Researcher: The target is a glycoside hydrolase family 95-like protein from Bacteroidota, possibly a single domain: MLLQSNGKDAVIRFLPALPSAEQWSKGKVTGMRARNGFTVDFEWDRGTLKKAQLKAGIDGICQLVLPLGMIILDENGKHLEIQYINNGVVKFNTFKGKLYQLVSRV

The starting nanobody is: QVQLVESGGGLVQAGGSLRLSCAASRSSLSNYLIGWYRQAPGKQRELVADIYSSGSAPYADSVKGRFTIARDNAKNTAYLQMNSLKPEDTAVYYCNALLQDDVDDVLWGQGTQVTVSS

The two are predicted to dock like this:
């Protein structure tokens, strides 16, 4: 399982069960669907998330586990002010048709 | 060019406390993401804590409950309060600020040494 969003509050979780074998140590997926109308592309290397893009299919709220040291950018490349809830979960407003990028902060 | 200047490092016994300061020259840091990183000898640099302009502040698990990041926009300064220090907290600590309008324009300080003796 590379992407999970079927838990409480539809929290998006990246790489919840990534195999530890070396052929799975890096990869890229596109067009994955998450609950609440998100389409998700992401990449990982050395077993950790490197970047992701979310496209919102509806107006609403996105909740996801944001690894420490990553930030969320809007379509203009500006970092989004987000609210940490608990256990690494963040939430932010999303708007239909807009793109959001998860990137390393440095 | 804007510079970040760290201060407050030093030598401290295990169980002790230090407060690091990060001051910006010539630019307001309000509405910017400010963070503290550390690098121990022979190790990769790691993020210790961030603070958003909203006050939301995630921490590394290794420091959660012991360290507190804060900002004082009136003084254009961010702080890292480090309590219950352990020898494994020994590192050079760096302040970092990410500008809202240009995520490639990242400011770094020169670092301040923290040494925790047993």

How does it sit?

Modeller: Structures and outcomes here are all computed predictions, not assay results. Numbering runs sequentially along each chain, without an antibody scheme.

In CDR2, Y52 lies against target E81, I82 and Y84, while S53 hydrogen-bonds to target E81 and S56 to the backbone of target Y84. Binder L33, D50 and N96 surround target R105, with D50 forming a salt bridge. CDR3 covers target I71, L73, K78 and H79.

Researcher: Should S56->H/V103->Y be considered a gain-of-binding variant?

Modeller: No, it is predicted to lose binding. H56 rests against target Y84 and G88 but gives up serine's bond to the backbone. Y103 keeps target I71 and L73 and adds H79, while binder D101 loses its salt bridge to target K78. The added bulk apparently fails to repay the lost polar contacts.

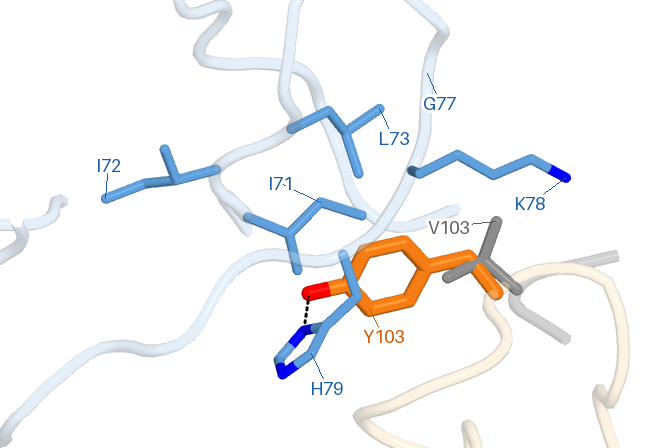
V103->Y near target I71, L73 and H79, with the old binder laid onto the new pose (old side chain gray, new orange, target blue). Each close-up shows one of several predicted models, with close polar atoms joined by dashes; a bond that most other predictions lack is treated as absent in the text.

Researcher: Is P58->A worth pursuing?

Modeller: Yes, it is predicted to bind better, and it becomes the parent sequence. Proline in CDR2 touches target L68 and Y84, whereas alanine keeps only Y84. Binder D50 now hydrogen-bonds to and rests against that tyrosine, giving up its packing with target R105. The smaller, less constrained residue may let CDR2 settle more favorably.

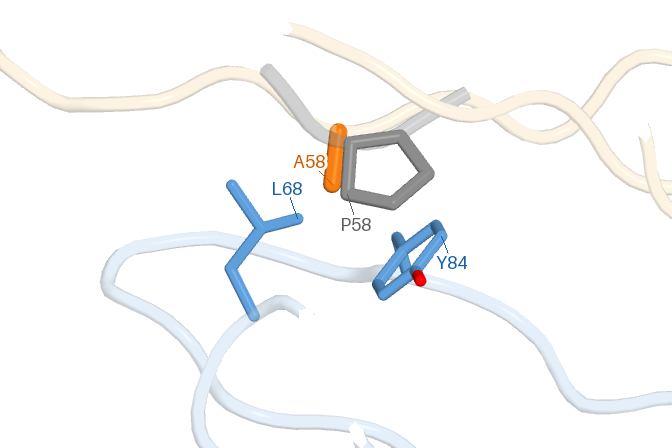
P58->A beside target L68 and Y84.

Researcher: Which way does binding move with S56->N/A57->T?

Modeller: Sharply downward, in the prediction. In the parent sequence, S56 bonds to the backbone of target Y84, which A57 only grazes. The variant has no reliable placement. Asparagine may fit poorly where a short hydroxyl meets the backbone, but either substitution could be responsible.

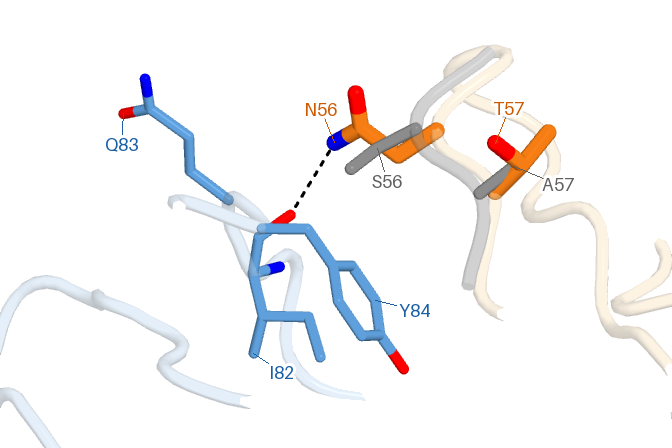
S56->N/A57->T near target I82, Q83 and Y84.

Researcher: Is S54->D/S56->H/V106->T an upgrade over the parent sequence?

Modeller: No, it is a large predicted downgrade, with no dependable complex to inspect. Besides removing the S56 hydroxyl, it puts an acid at a position bordering target E81, where repulsion is plausible. Binder V106, in CDR3, has only marginal contact beforehand.

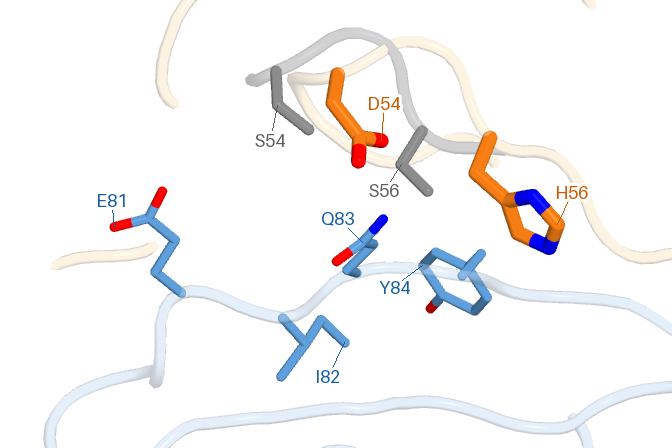
S56->H and S54->D near target E81 and Y84.

Researcher: In your view, is S53->A/A58->Y/L99->F a gain or a loss?

Modeller: A loss, as modelled. A53 holds target E81 through its backbone instead of a hydroxyl, and binder S54 adds a bond there. In CDR3, F99 skims target H79 as leucine does. Y58 reaches target L68 as well as Y84, like the earlier proline, which hints that a small residue suits this position better.

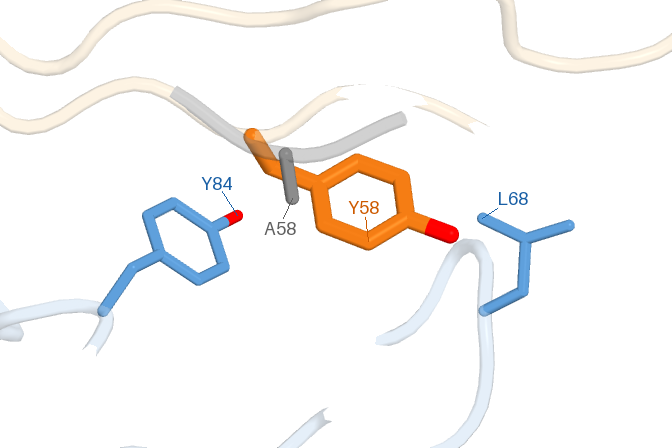
A58->Y beside target L68 and Y84.

Researcher: Suppose someone swaps in S53->G/Y59->W/D101->S. Is that an upgrade?

Modeller: No, the prediction is more of a wash. G53 drops the hydrogen bond to target E81, and S101 drops the salt bridge to target K78. Position 59 remains at the fringe of target L68. Binder S54 picks up a bond to target E81, perhaps compensating. The parent sequence stays.

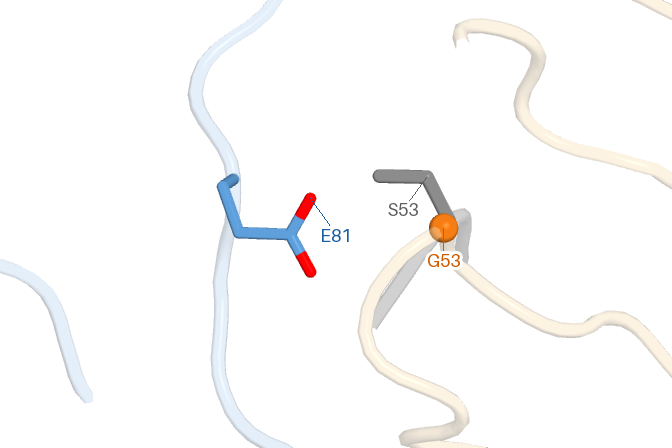
S53->G beside target E81.

Researcher: Does I34->V/Y52->V/S56->E count as a gain of binding?

Modeller: No, predicted binding falls steeply, and the variant's placement is uncertain. I34, in CDR1, hardly reaches target R105. Valine probably cannot span target E81, I82 and Y84 as the Y52 ring does, and a glutamate side chain cannot donate a hydrogen bond as S56 can.

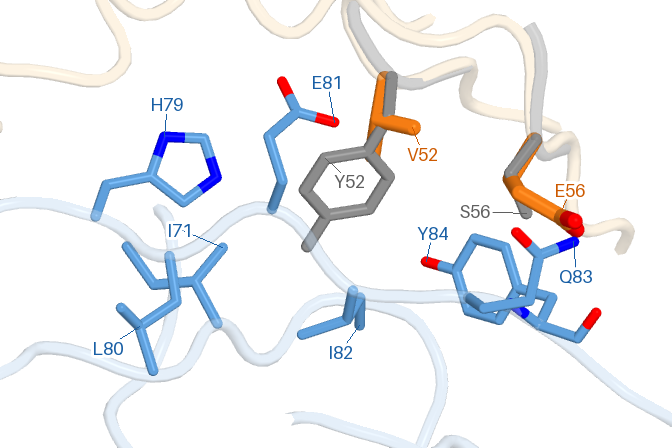
Y52->V and S56->E near target E81, I82 and Y84, with the variant laid onto the earlier pose.

Researcher: Is L33->T/S54->T/L98->D worth pursuing?

Modeller: No, it is expected to bind far worse, and no trustworthy arrangement emerges. In the parent sequence, CDR1's L33 lies against target R105 and CDR3's L98 against target I71, while S54 is peripheral. Shortening one leucine and putting a charge beside hydrophobic I71 could both be costly.

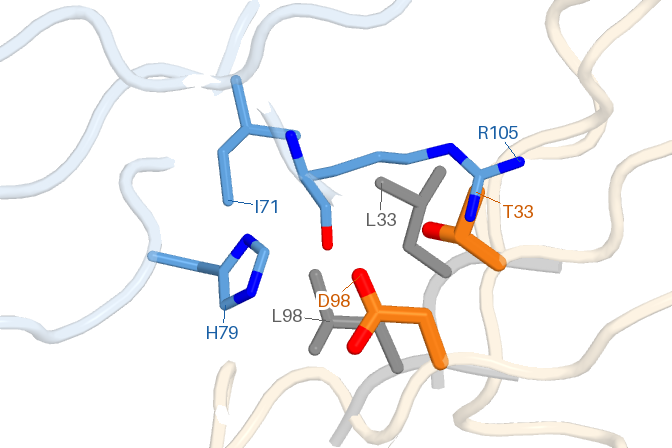
L98->D and L33->T near target I71, H79 and R105.

Researcher: In which direction does L99->S/Q100->R take binding?

Modeller: Upward, by prediction, and both substitutions join the parent sequence. Position 99 goes from brushing target H79 to bonding with it through the binder backbone. R100 retains glutamine's packing and backbone-to-backbone bond with that histidine, and adds another backbone bond. The benefit may therefore come from loop positioning more than the new charge.

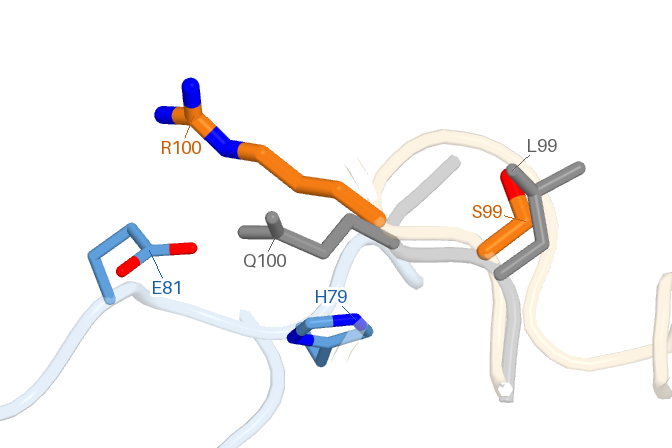
L99->S/Q100->R near target H79 and E81.

Researcher: Does D50->M/R100->G/V103->Q improve on the parent sequence?

Modeller: No, it is a major computed downgrade. M50 touches target L68 and R105, but cannot reproduce aspartate's salt bridge to R105 or hydrogen bond to target Y84. G100 keeps only the backbone-to-backbone bond with target H79, and Q103 loses valine's packing there. Both patches lose contacts, so the cause may be shared.

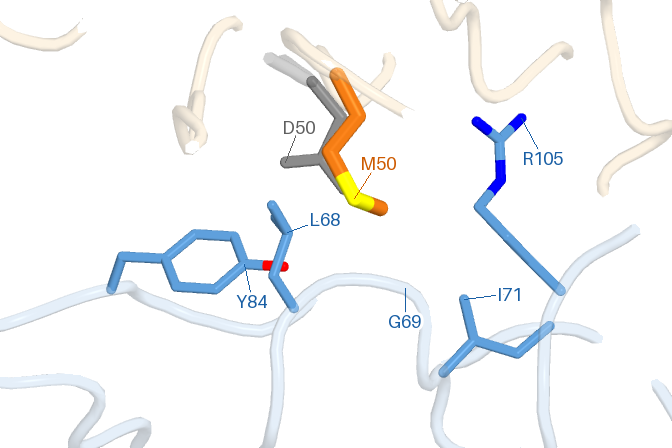
D50->M among target L68, Y84 and R105.

Researcher: Would you call D102->N/V103->S a gain or a loss?

Modeller: Seemingly neither: predicted binding is about level, so the parent sequence stays. Position 102 has no lasting target contact either way. S103 exchanges packing against target H79 for a bond to the backbone of target G77, while binder R100 loses a bond to H79. The trade appears roughly even.

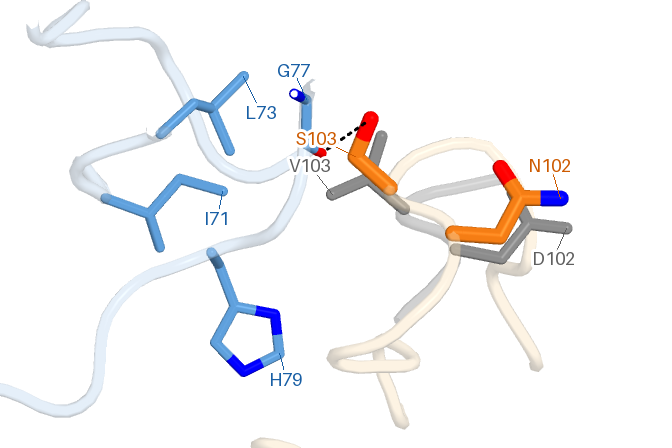
D102->N/V103->S near target L73, G77 and H79.

Researcher: If L33->S/S53->N goes in, is that an upgrade?

Modeller: No, a predicted downgrade. S33 keeps the backbone bond to target R105 but replaces leucine's packing with another hydrogen bond, and N53 loses serine's bond to target E81. Binder D50 loses its salt bridge, and S99 and R100 each lose a bond to target H79. New contacts from binder Y52 and S54 apparently do not compensate. Leucine may help hold the arginine in place for D50.

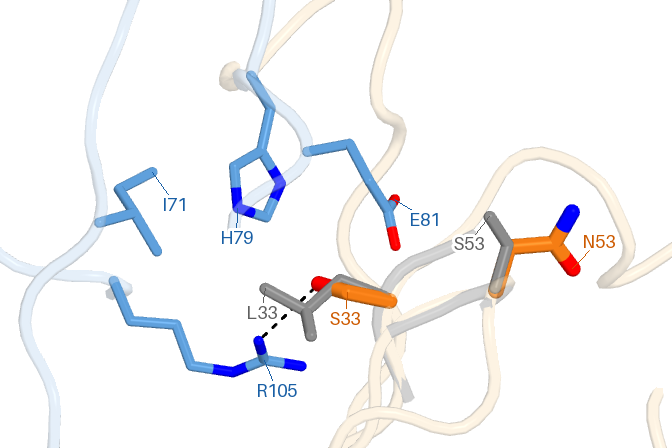
L33->S/S53->N near target H79, E81 and R105.

Researcher: Is Y52->F/Y59->F/D101->N a gain-of-binding variant?

Modeller: No, it loses heavily in predicted binding. F52 keeps target I82 and Y84 but leaves E81, which binder S54 now engages. Binder D50 loses its hold on target Y84 and its salt bridge to target R105. Positions 59 and 101 make only glancing contact before and after, so the missing Y52 hydroxyl is a suspect, though not tested alone.

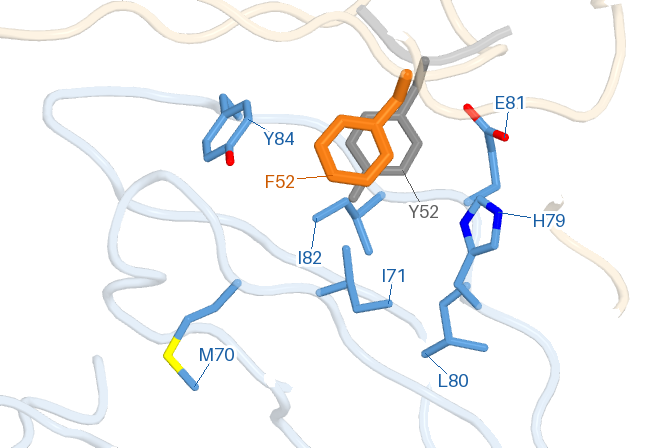
Y52->F among target E81, I82 and Y84.

Researcher: Is A57->R/Y59->S/N96->G worth pursuing?

Modeller: Yes, it is modelled to bind better, and all three enter the parent sequence. The direct contacts do not explain why: positions 57 and 59 still only skim target Y84 and L68, and G96, in CDR3, forfeits a hydrogen bond to target R105. Binder L33 and framework Y37 also lose bonds to that arginine. However, D50 gains packing against it, and binder S53 and S54 gain backbone bonds to target E81, suggesting a favorable shift in seating.

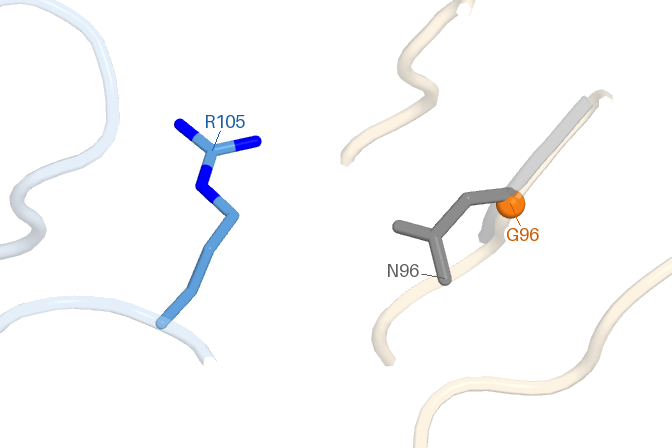
N96->G beside target R105.

Researcher: Which way does I34->V alone move binding?

Modeller: No real change is predicted, and the parent sequence keeps isoleucine. Neither residue steadily contacts the target. Although the background differs, this suggests that the earlier loss with I34->V/Y52->V/S56->E stems from its CDR2 substitutions.

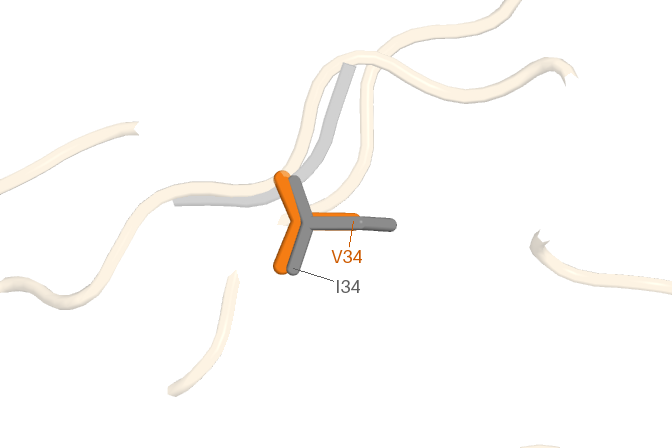
I34->V, with no target residue close enough to draw.

Researcher: Is S54->I/S56->A/D104->Y an upgrade?

Modeller: No, it is a severe predicted downgrade, without a credible bound arrangement. It removes the hydroxyls with which S54 bonds to target E81 and S56 to the backbone of target Y84, and nonpolar side chains probably suit that polar edge poorly. CDR3's D104 scarcely meets target V106, though a bulky tyrosine there could also contribute.

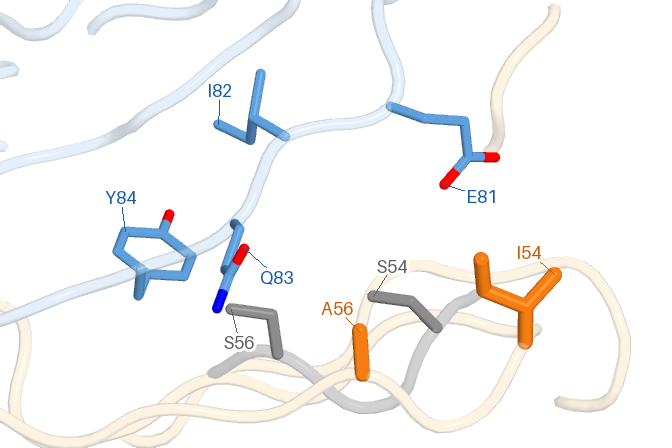
S54->I and S56->A near target E81 and Y84.

Researcher: Which design is best overall?

Modeller: The one carrying A57->R/P58->A/Y59->S/N96->G/L99->S/Q100->R. It is predicted to bind far better than the start, with a confidently modelled interface: QVQLVESGGGLVQAGGSLRLSCAASRSSLSNYLIGWYRQAPGKQRELVADIYSSGSRASADSVKGRFTIARDNAKNTAYLQMNSLKPEDTAVYYCGALSRDDVDDVLWGQGTQVTVSS

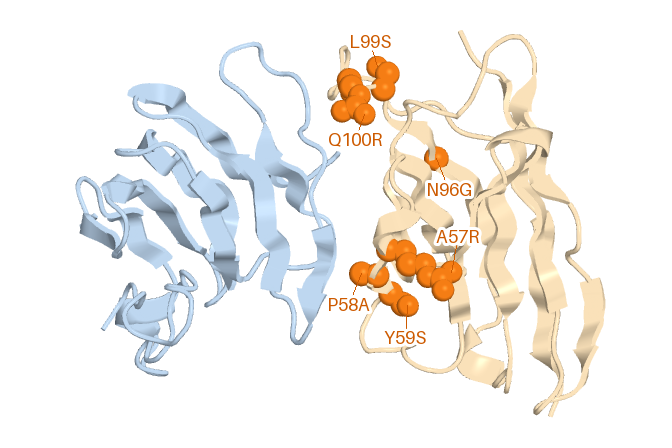
The final complex, target pale blue and binder pale orange, with side chains that differ from the start as orange spheres.

Researcher: What does this target want from a binder?

Modeller: The predictions favor an aspartate at binder position 50 linking target R105 and Y84, a leucine at 33 against that arginine, and a tyrosine at 52 across target E81, I82 and Y84. Nearby they favor small side chains: alanine at 58, serine at 56 for the target backbone, and a serine at 53 or 54 for target E81. In CDR3, they favor a hydrophobic residue at 98 and backbone bonds from 98 through 100 to target H79, while 101 through 103 tolerate some change.

They disfavor bulk at 58, charge at 98, and replacing binder L33, D50, Y52 or S56. Those warnings are inferences, since each comes from variants carrying several substitutions.